# Editing a minibinder against a bacterial cupin domain

The surface covered by this binder is a stretch of β-sheet bordered by loops. Aromatic and aliphatic side chains sit on the strands, with polar and charged ones around them. It belongs to an (S)-ureidoglycine aminohydrolase cupin domain-containing protein from Pseudomonadota, and the sequence here may be one domain of that protein.

Target: MTDASVSDISGIVDFAVATPELTHSKPAPDRLLAGTPEQKTRNFFSDSTGQFFAGTWESTPGKWRVRYAESEFCHILRGQVHIEDERGNGRTFQTGDSFVVPAGFIGTWHVKVPTLKLYAIFEAASK

Starting design, a helical minibinder of 78 residues: RRISGREAIREILAEARRFRESGETLKEFTRLTVAVRRILAEAMPGASSAALSAGVQGVVDAVFSADAVRAYLERLLR

Here is the predicted structure of the unmutated complex.
């Protein structure tokens, strides 16, 4: 259900009961660095301007290059990921951790074990 | 609203190209899938939710090759 009435409880998207489309994917071959990651995305909400998205994402182990034009909030529900910048400096995040990848980040995601995360994404409108 | 299969193919090829030229992040992936579903719904009025979802997945499966996306859509939208 996606009724967008702003004053009505029915407009709130409850991830526990909604049935978003599930899409399977994998990183582009030219960005893949290790493993054979298989990804699943459940995008529960997209705003009417195409700037805000929220949902769940999961991946089997693998490593790939990323380049962010948007900011992404991540909460790891289960699993472990290591994120590195282009200088090789990195951080590991695991079950229960929250972080933001800010717009402009370039580096790698390395999913160490099967990982499930909540996400919220914002991208500023172009002028 | 309705659009022709040829117009849908042109628009989806443009969306797939945009994705391939982006950082291919989750945001760009989600933008792609939302756009493709909308275009397919316009090209296949009356298609079930399941048919639209299968169509989106088919485009995603082919996304890294323009020829593969075109071939898939030509079969789907005949």
């Amino acid at each position: 259900m996606t009724d967008a009435s702003v004053s009505d409880i029915s407009g709130i998207v409850d991830f526990a009961v909604a049935t978003p489309e599930l899409t399977h994917s994998k990183p582009a071959p030219d960005r893949l660095l290790a493993g054979t990651p298989e990804q699943k995305t459940r995008n529960f909400f997209s705003d009417s301007t195409g700037q805000f998205f929220a949902g769940t994402w999961e991946s089997t182990p693998g490593k790939w290059r990323v380049r962010y034009a948007e900011s992404e909030f991540c909460h790891i529900l289960r699993g472990q990921v290591h994120i590195e910048d282009e200088r090789g400096n990195g951080r590991t995040f695991q079950t229960g951790d929250s972080f933001v990848v800010p717009a402009g980040f370039i580096g790698t995601w390395h999913v160490k074990v099967p990982t499930l995360k909540l996400y919220a994404i914002f991208e500023a409108a172009s002028k | 609203r309705r659009i022709s299969g040829r117009e849908a193919i042109r628009e989806i090829l443009a969306e797939a190209r945009r994705f391939r030229e982006s950082g291919e992040t989750l945001k760009e992936f989600t933008r792609l899938t939302v756009a493709v579903r909308r275009i397919l719904a316009e090209a296949m009025p009356g298609a079930s939710s399941a048919a639209l979802s299968a169509g989106v997945q088919g485009v995603v499966d082919a996304v890294f090759s323009a020829d593969a996306v075109r071939a898939y859509l030509e079969r789907l939208l005949r």

Every structure and binding effect below was computed rather than measured. Each mutant was made from, and compared with, the best design so far, called the parent sequence.

## 1. L26→F, K27→R, R37→K and F64→R

In the binder's second helix, L26 sat against target T41, W57, Y119 and I121, while K27 and R37 formed salt bridges with target E123 and E21, respectively. Binder loop residue F64 lay along target P27, A28 and P29. The predicted effect of editing all four was strongly negative.

Both salt bridges survived and F26 kept leucine's neighbours, but R64 lost target P27, and binder S22 and E24 lost contacts with target R31. The damage could not be assigned to any one edit.

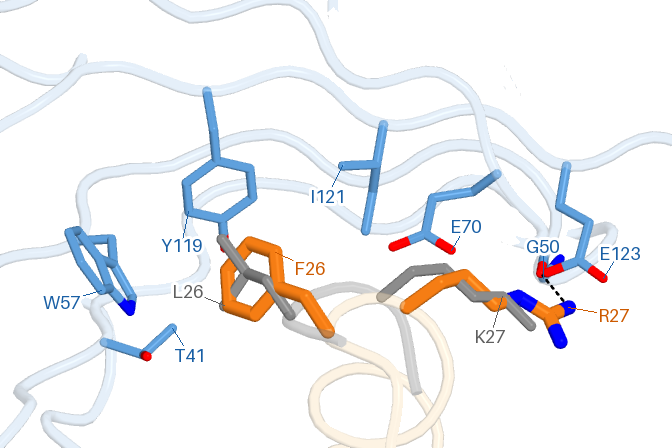
K27→R and L26→F near target W57, E70, Y119 and E123, with old side chains in gray, new ones in orange and target residues in blue. These views use one predicted model apiece and draw its polar contacts as dashes; some don't hold up in repeat predictions, and the text doesn't count them.

## 2. L26→F

This time the leucine facing target T41, W57, Y119 and I121 was changed alone. The mutant was expected to be a weaker binder.

Phenylalanine reached the same residues, but contacts in the preceding binder loop shifted, and T25 came away from target Y68. A rigid ring probably fitted this largely hydrophobic patch only by displacing its neighbours.

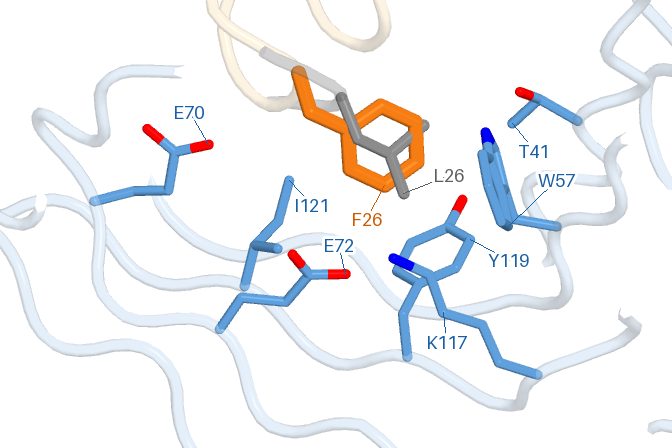
L26→F among target T41, W57, Y119 and I121.

## 3. F64→W

Binder F64 rested on the target loop formed by P27, A28 and P29. Enlarging it to tryptophan had a negative predicted effect.

W64 kept A28 and P29 but lost P27. Aromatic rings often stack well on proline, and the larger double ring may have been unable to lie at the same angle.

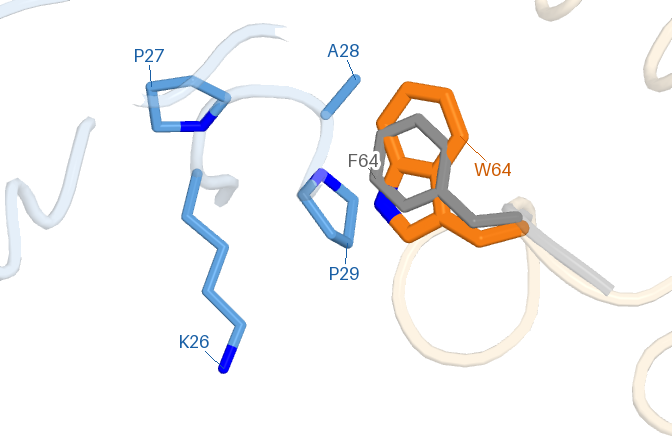
F64→W beside target P27, A28 and P29.

## 4. S53→R

S53, in the binder's third helix, only grazed target E21. With arginine there, the design was expected to bind more weakly.

R53 lay against the glutamate without forming a salt bridge. Binder R37 already paired with that charge, so another arginine may have added bulk and repulsion for little return.

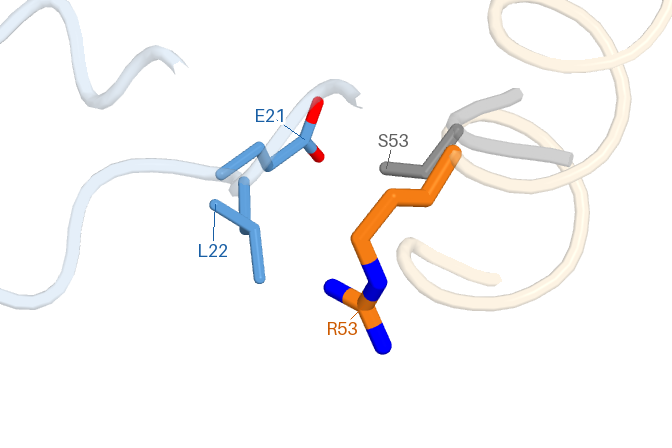
S53→R beside target E21 and L22.

## 5. T30→H

From the binder's second helix, T30 touched target strand residues N43 and F53. The predicted effect of histidine was negative.

H30 gained hydrogen bonds to target N43 and Y119, yet binder F29 lost contact with target T41. The new bonds perhaps failed to repay the cost of wedging a larger polar group against the sheet.

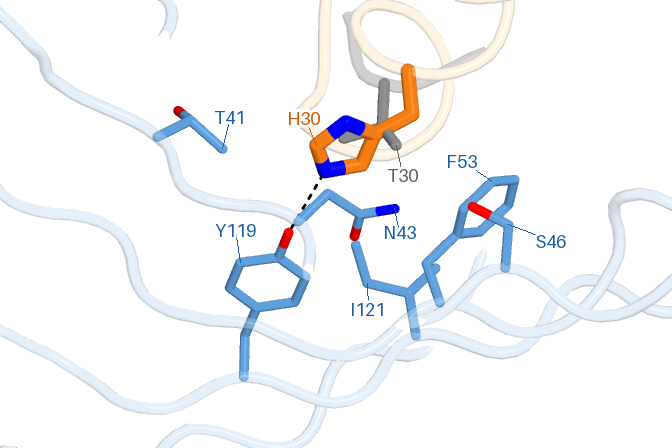
T30→H near target N43, F53 and Y119.

## 6. I3→E, K27→L, T30→V and F64→R

Binder I3 had no lasting target contact. K27 lay across target F53, E70 and I121 and paired with E123, T30 touched target N43 and F53, and F64 covered the target's proline loop. Together, the edits gave a design expected to be a weaker binder.

L27 and V30 kept the old neighbours, and E3 made no steady contact. However, the salt bridge from position 27 vanished, R64 held only target A28, and binder E24 no longer lay against target R31. Any of these losses could have contributed.

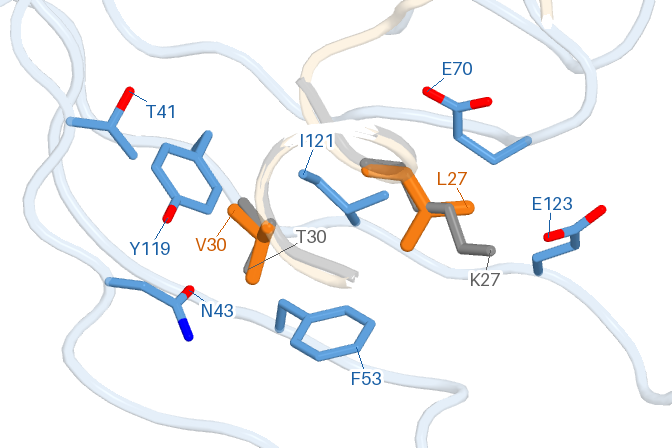
K27→L and T30→V near target N43, F53, I121 and E123.

## 7. G23→A

G23, in the loop between the binder's first two helices, brushed target R31 and R67. Adding just a methyl group had a strongly negative predicted effect.

The binder could no longer be placed reliably on the target, leaving no contacts to explain the result. Glycine readily adopts backbone angles that alanine disfavors, so the turn may have been strained.

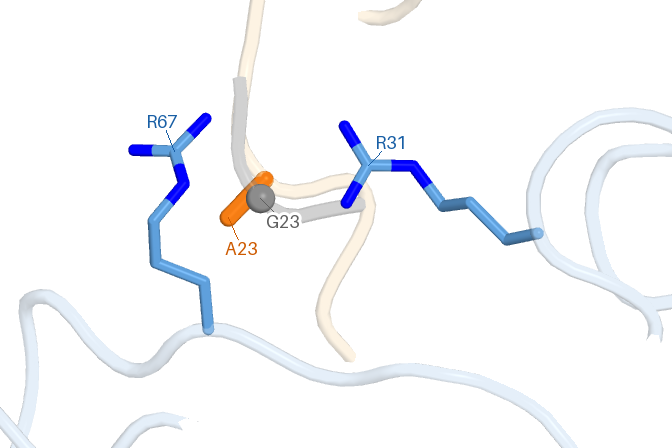
G23→A near target R31 and R67.

## 8. E21→Y, L26→V, R37→I and V60→L

The binder's E21 made a backbone hydrogen bond to target R67, and L26 occupied the patch around target W57 and Y119. Binder R37 paired with the target's own E21, and V60 touched target T23. This mutant was expected to be a much weaker binder.

No dependable model of the complex emerged. Shortening the leucine and removing a salt bridge were plausible causes, though neither was tested alone.

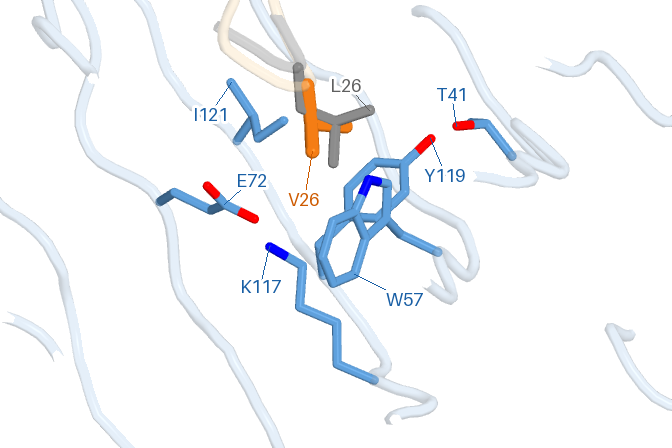
L26→V with target T41, W57, Y119 and I121.

## 9. F29→S

The ring of F29, in the binder's second helix, covered target T23, S25 and T41. For serine, the predicted effect was negative.

S29 made no lasting contact with the target. Its hydroxyl suited these polar neighbours chemically, but the side chain was probably too short to reach them.

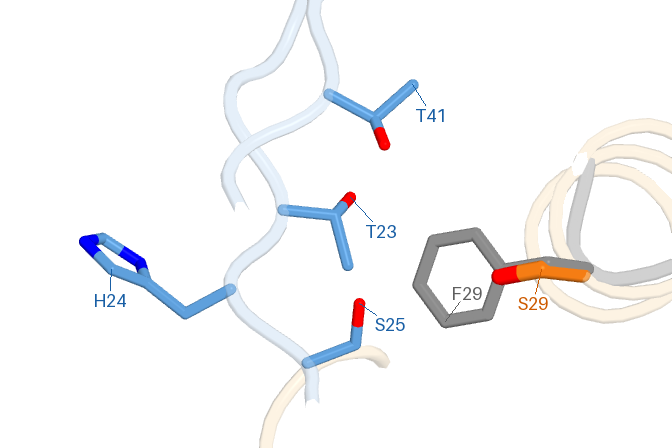
F29→S opposite target T23, S25 and T41.

## 10. G23→A, F29→L and F64→M

In the parent sequence, G23 skimmed target R31 and R67, F29 covered target T23, S25 and T41, and F64 lined the target's proline loop. The combination was expected to bind far more weakly.

A23 touched target R67, but binder S22 lost its backbone hydrogen bond to that residue. L29 scarcely reached target S25 and T41, and M64 kept only target A28. Given its effect alone, the alanine could have accounted for much of the drop.

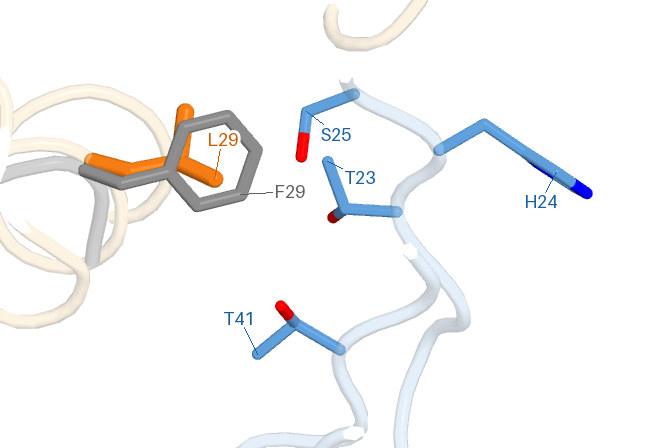
F29→L opposite target T23, S25 and T41.

## 11. F29→R

The binder phenylalanine over target T23, S25 and T41 now became arginine. The predicted effect was positive, and this mutant became the parent sequence.

R29 gave up target T23 and T41, but lay against S25 and hydrogen-bonded to it and to the backbone of target K26. Arginine apparently combined the reach that serine lacked with hydrogen-bond donors that neither phenylalanine nor leucine could offer.

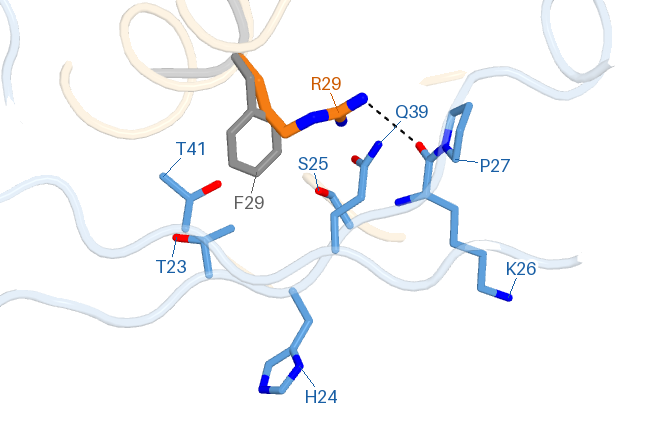
F29→R near target T23, S25, K26 and T41.

## 12. T25→R, R37→K, S53→Q and V56→Y

Binder loop residue T25 touched target Y68 and hydrogen-bonded to target E70. Binder R37, S53 and V56 clustered around target E21. Changing all four had a strongly negative predicted effect.

The modelled placement was too uncertain to supply an explanation. Larger side chains may have crowded either site, and the threonine hydroxyl that met E70 was gone.

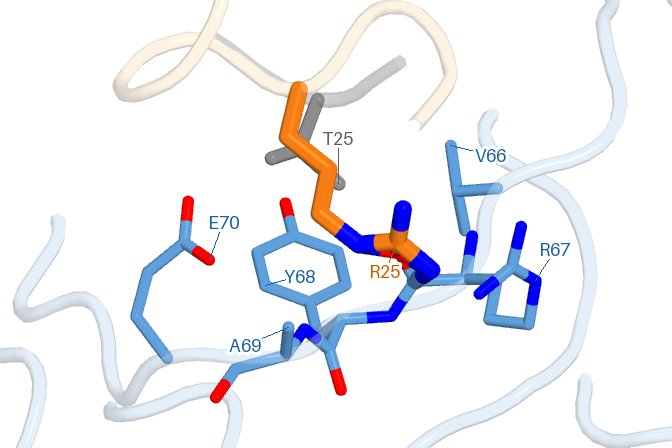
T25→R near target R67, Y68 and E70.

## 13. V34→S, Q57→N and F64→M

Binder V34 lay at the fringe of target N43 and S46. Q57, in the third helix, hydrogen-bonded to the backbone of target H24, and F64 met the target's proline loop. The result was expected to be a much weaker binder.

Again there was no reliable complex to inspect. Asparagine is one carbon shorter than glutamine and may have fallen short of the target backbone, but the other edits could have mattered as much.

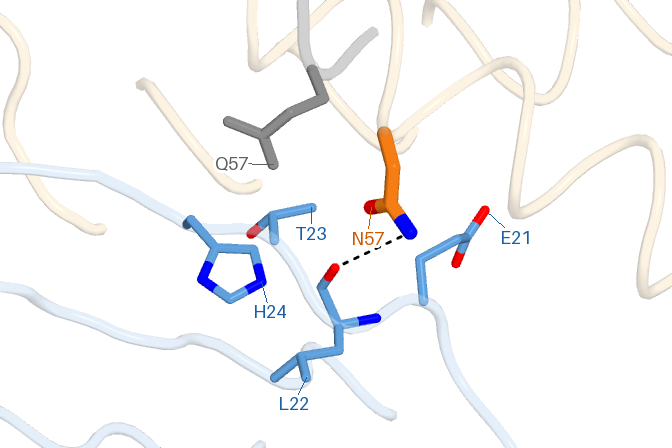
Q57→N beside target T23 and H24.

## 14. G23→N, E24→Q, T30→V and Y72→F

Binder G23 lightly touched target R31 and R67, while E24 paired with target R31 but sat near the like charge of target D30. Binder T30 met target N43 and F53, and Y72, in the fourth helix, had no steady target contact. This mutant was expected to be a stronger binder, and all four edits joined R29 in the parent sequence.

N23 hydrogen-bonded to the backbone of target R67 and, through its own backbone, to target R31. Q24 hydrogen-bonded to that same R31 without repelling D30. V30 kept threonine's neighbours, offering target F53 a nonpolar surface, and F72 stayed out of contact. Some contacts were lost, including the bond from binder S22 to target R67.

Asparagine tolerates glycine-like backbone angles better than alanine does, which might explain why it was accommodated. Still, no edit could be credited individually.

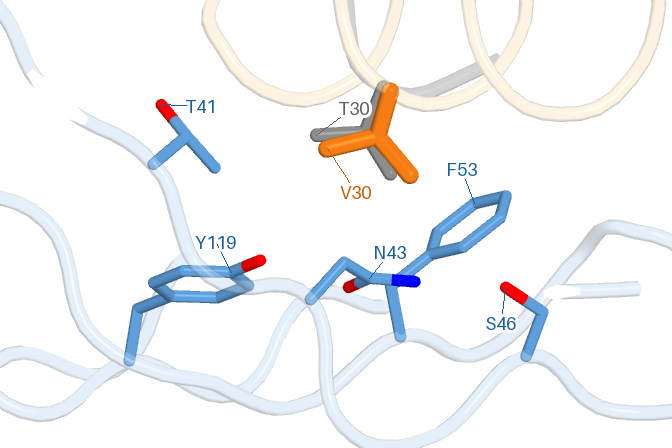
T30→V near target N43 and F53.

## 15. K27→M, F64→Y and S65→D

Binder K27 stretched over target F53, E70 and I121 to its salt bridge with E123. F64 now touched target A28 and P29, and its loop neighbour S65 had no lasting target contact. The predicted effect was positive, so all three edits were carried forward.

M27 gave up the salt bridge but kept lysine's neighbours and added target Q51 and F122, which leucine had not reached. Y64 covered target P27 through P29 and hydrogen-bonded to the backbone of target K26 and A28. D65 made no steady contact. Broader packing at 27, the hydroxyl at 64, or both may have supplied the gain.

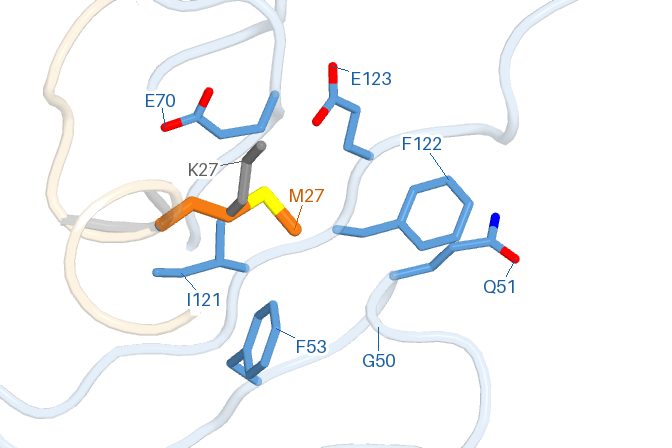
K27→M among target Q51, F53, I121, F122 and E123.

## 16. N23→R

Binder N23 leaned on target R67 and hydrogen-bonded to its backbone. The arginine mutant was expected to be a weaker binder.

R23 touched target R67 and A69, but lost the hydrogen bond and brought like charges together. Binder L26 also slipped from target T41 and W57, suggesting that the disturbance spread from the loop into the helix.

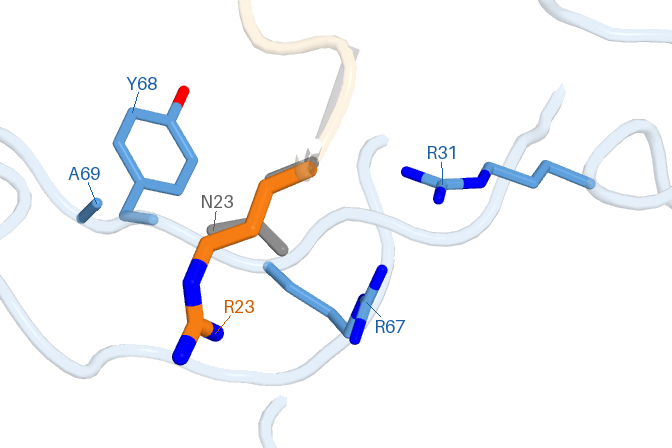
N23→R near target R31, R67 and A69.

## 17. N23→Y, E28→I, R29→G and Y64→F

Binder N23, R29 and Y64 all hydrogen-bonded to the target backbone: N23 at R67, R29 at K26, and Y64 at K26 and A28. Binder E28 sat near the like charge of target E123. Overall, the predicted effect of these edits was negative.

Y23 found new contacts, including a hydrogen bond to target R65, and F64 still covered the proline loop. But those backbone bonds disappeared, I28 and G29 had no steady partners, and binder L26 lost target T41 and I121. The losses probably outweighed any relief of repulsion.

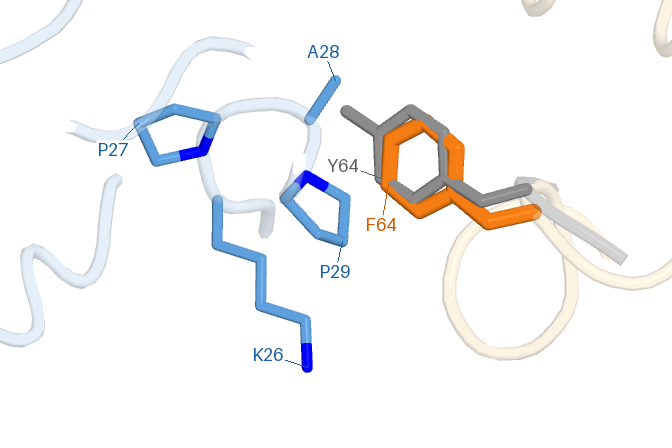
Y64→F beside target K26, P27, A28 and P29.

## 18. N23→W

Tryptophan replaced the binder asparagine that bonded to the backbone of target R67. Weaker binding was predicted, and the parent sequence was kept.

W23 touched R67 without the hydrogen bond. Binder L26 lost target T41 and W57, and M27 lost target Q51. As with arginine and tyrosine, a large residue at 23 seemed to unsettle the start of the second helix.

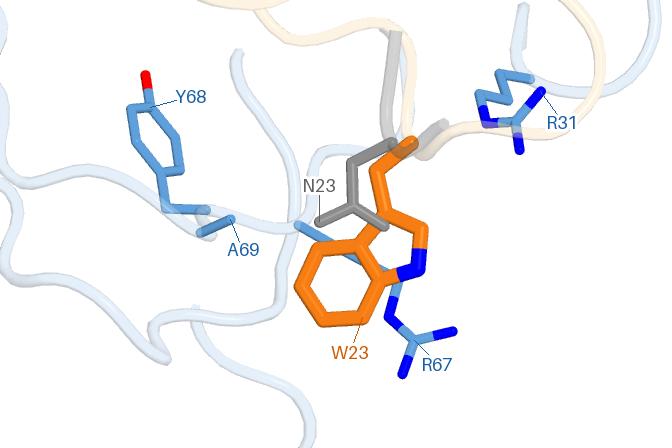
N23→W near target R31 and R67.

## What this target wants from a binder

The best design was mutant 15, expected to be a much stronger binder than the start. It carried G23→N, E24→Q, K27→M, F29→R, T30→V, F64→Y, S65→D and Y72→F.

Final design: RRISGREAIREILAEARRFRESNQTLMERVRLTVAVRRILAEAMPGASSAALSAGVQGVVDAVYDADAVRAFLERLLR

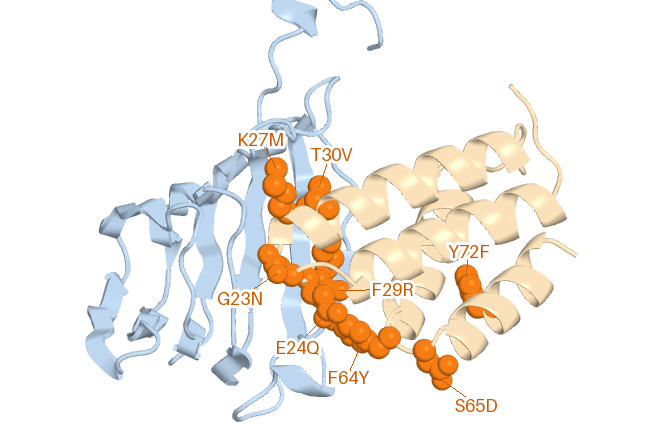
The final complex, with the target in pale blue, the binder in pale orange and side chains that differ from the start as orange spheres.

The predictions favored a nonpolar centre on the binder's second helix: leucine at 26 against target W57, Y119 and I121, flexible methionine at 27 across target F53 and F122, and compact valine at 30 beside target F53.

Around that centre, they favored side chains that hydrogen-bond to exposed target backbone: asparagine at 23, long, polar arginine at 29, and tyrosine at 64, whose ring also covered the prolines. Neutral glutamine at 24 met target R31. Of the retained edits, only F29→R was tested alone. Binder T25, R37 and Q57 kept their polar links to target E70, E21 and H24, respectively, and the combined mutants that changed them all had strongly negative predicted effects.

The predictions argued against alanine or bulky residues at binder position 23, phenylalanine at 26, very short side chains at 29, histidine at 30, arginine at 53 and tryptophan at 64. Overall, they favored side chains that reached the target's polar rim without disturbing the packing on its sheet.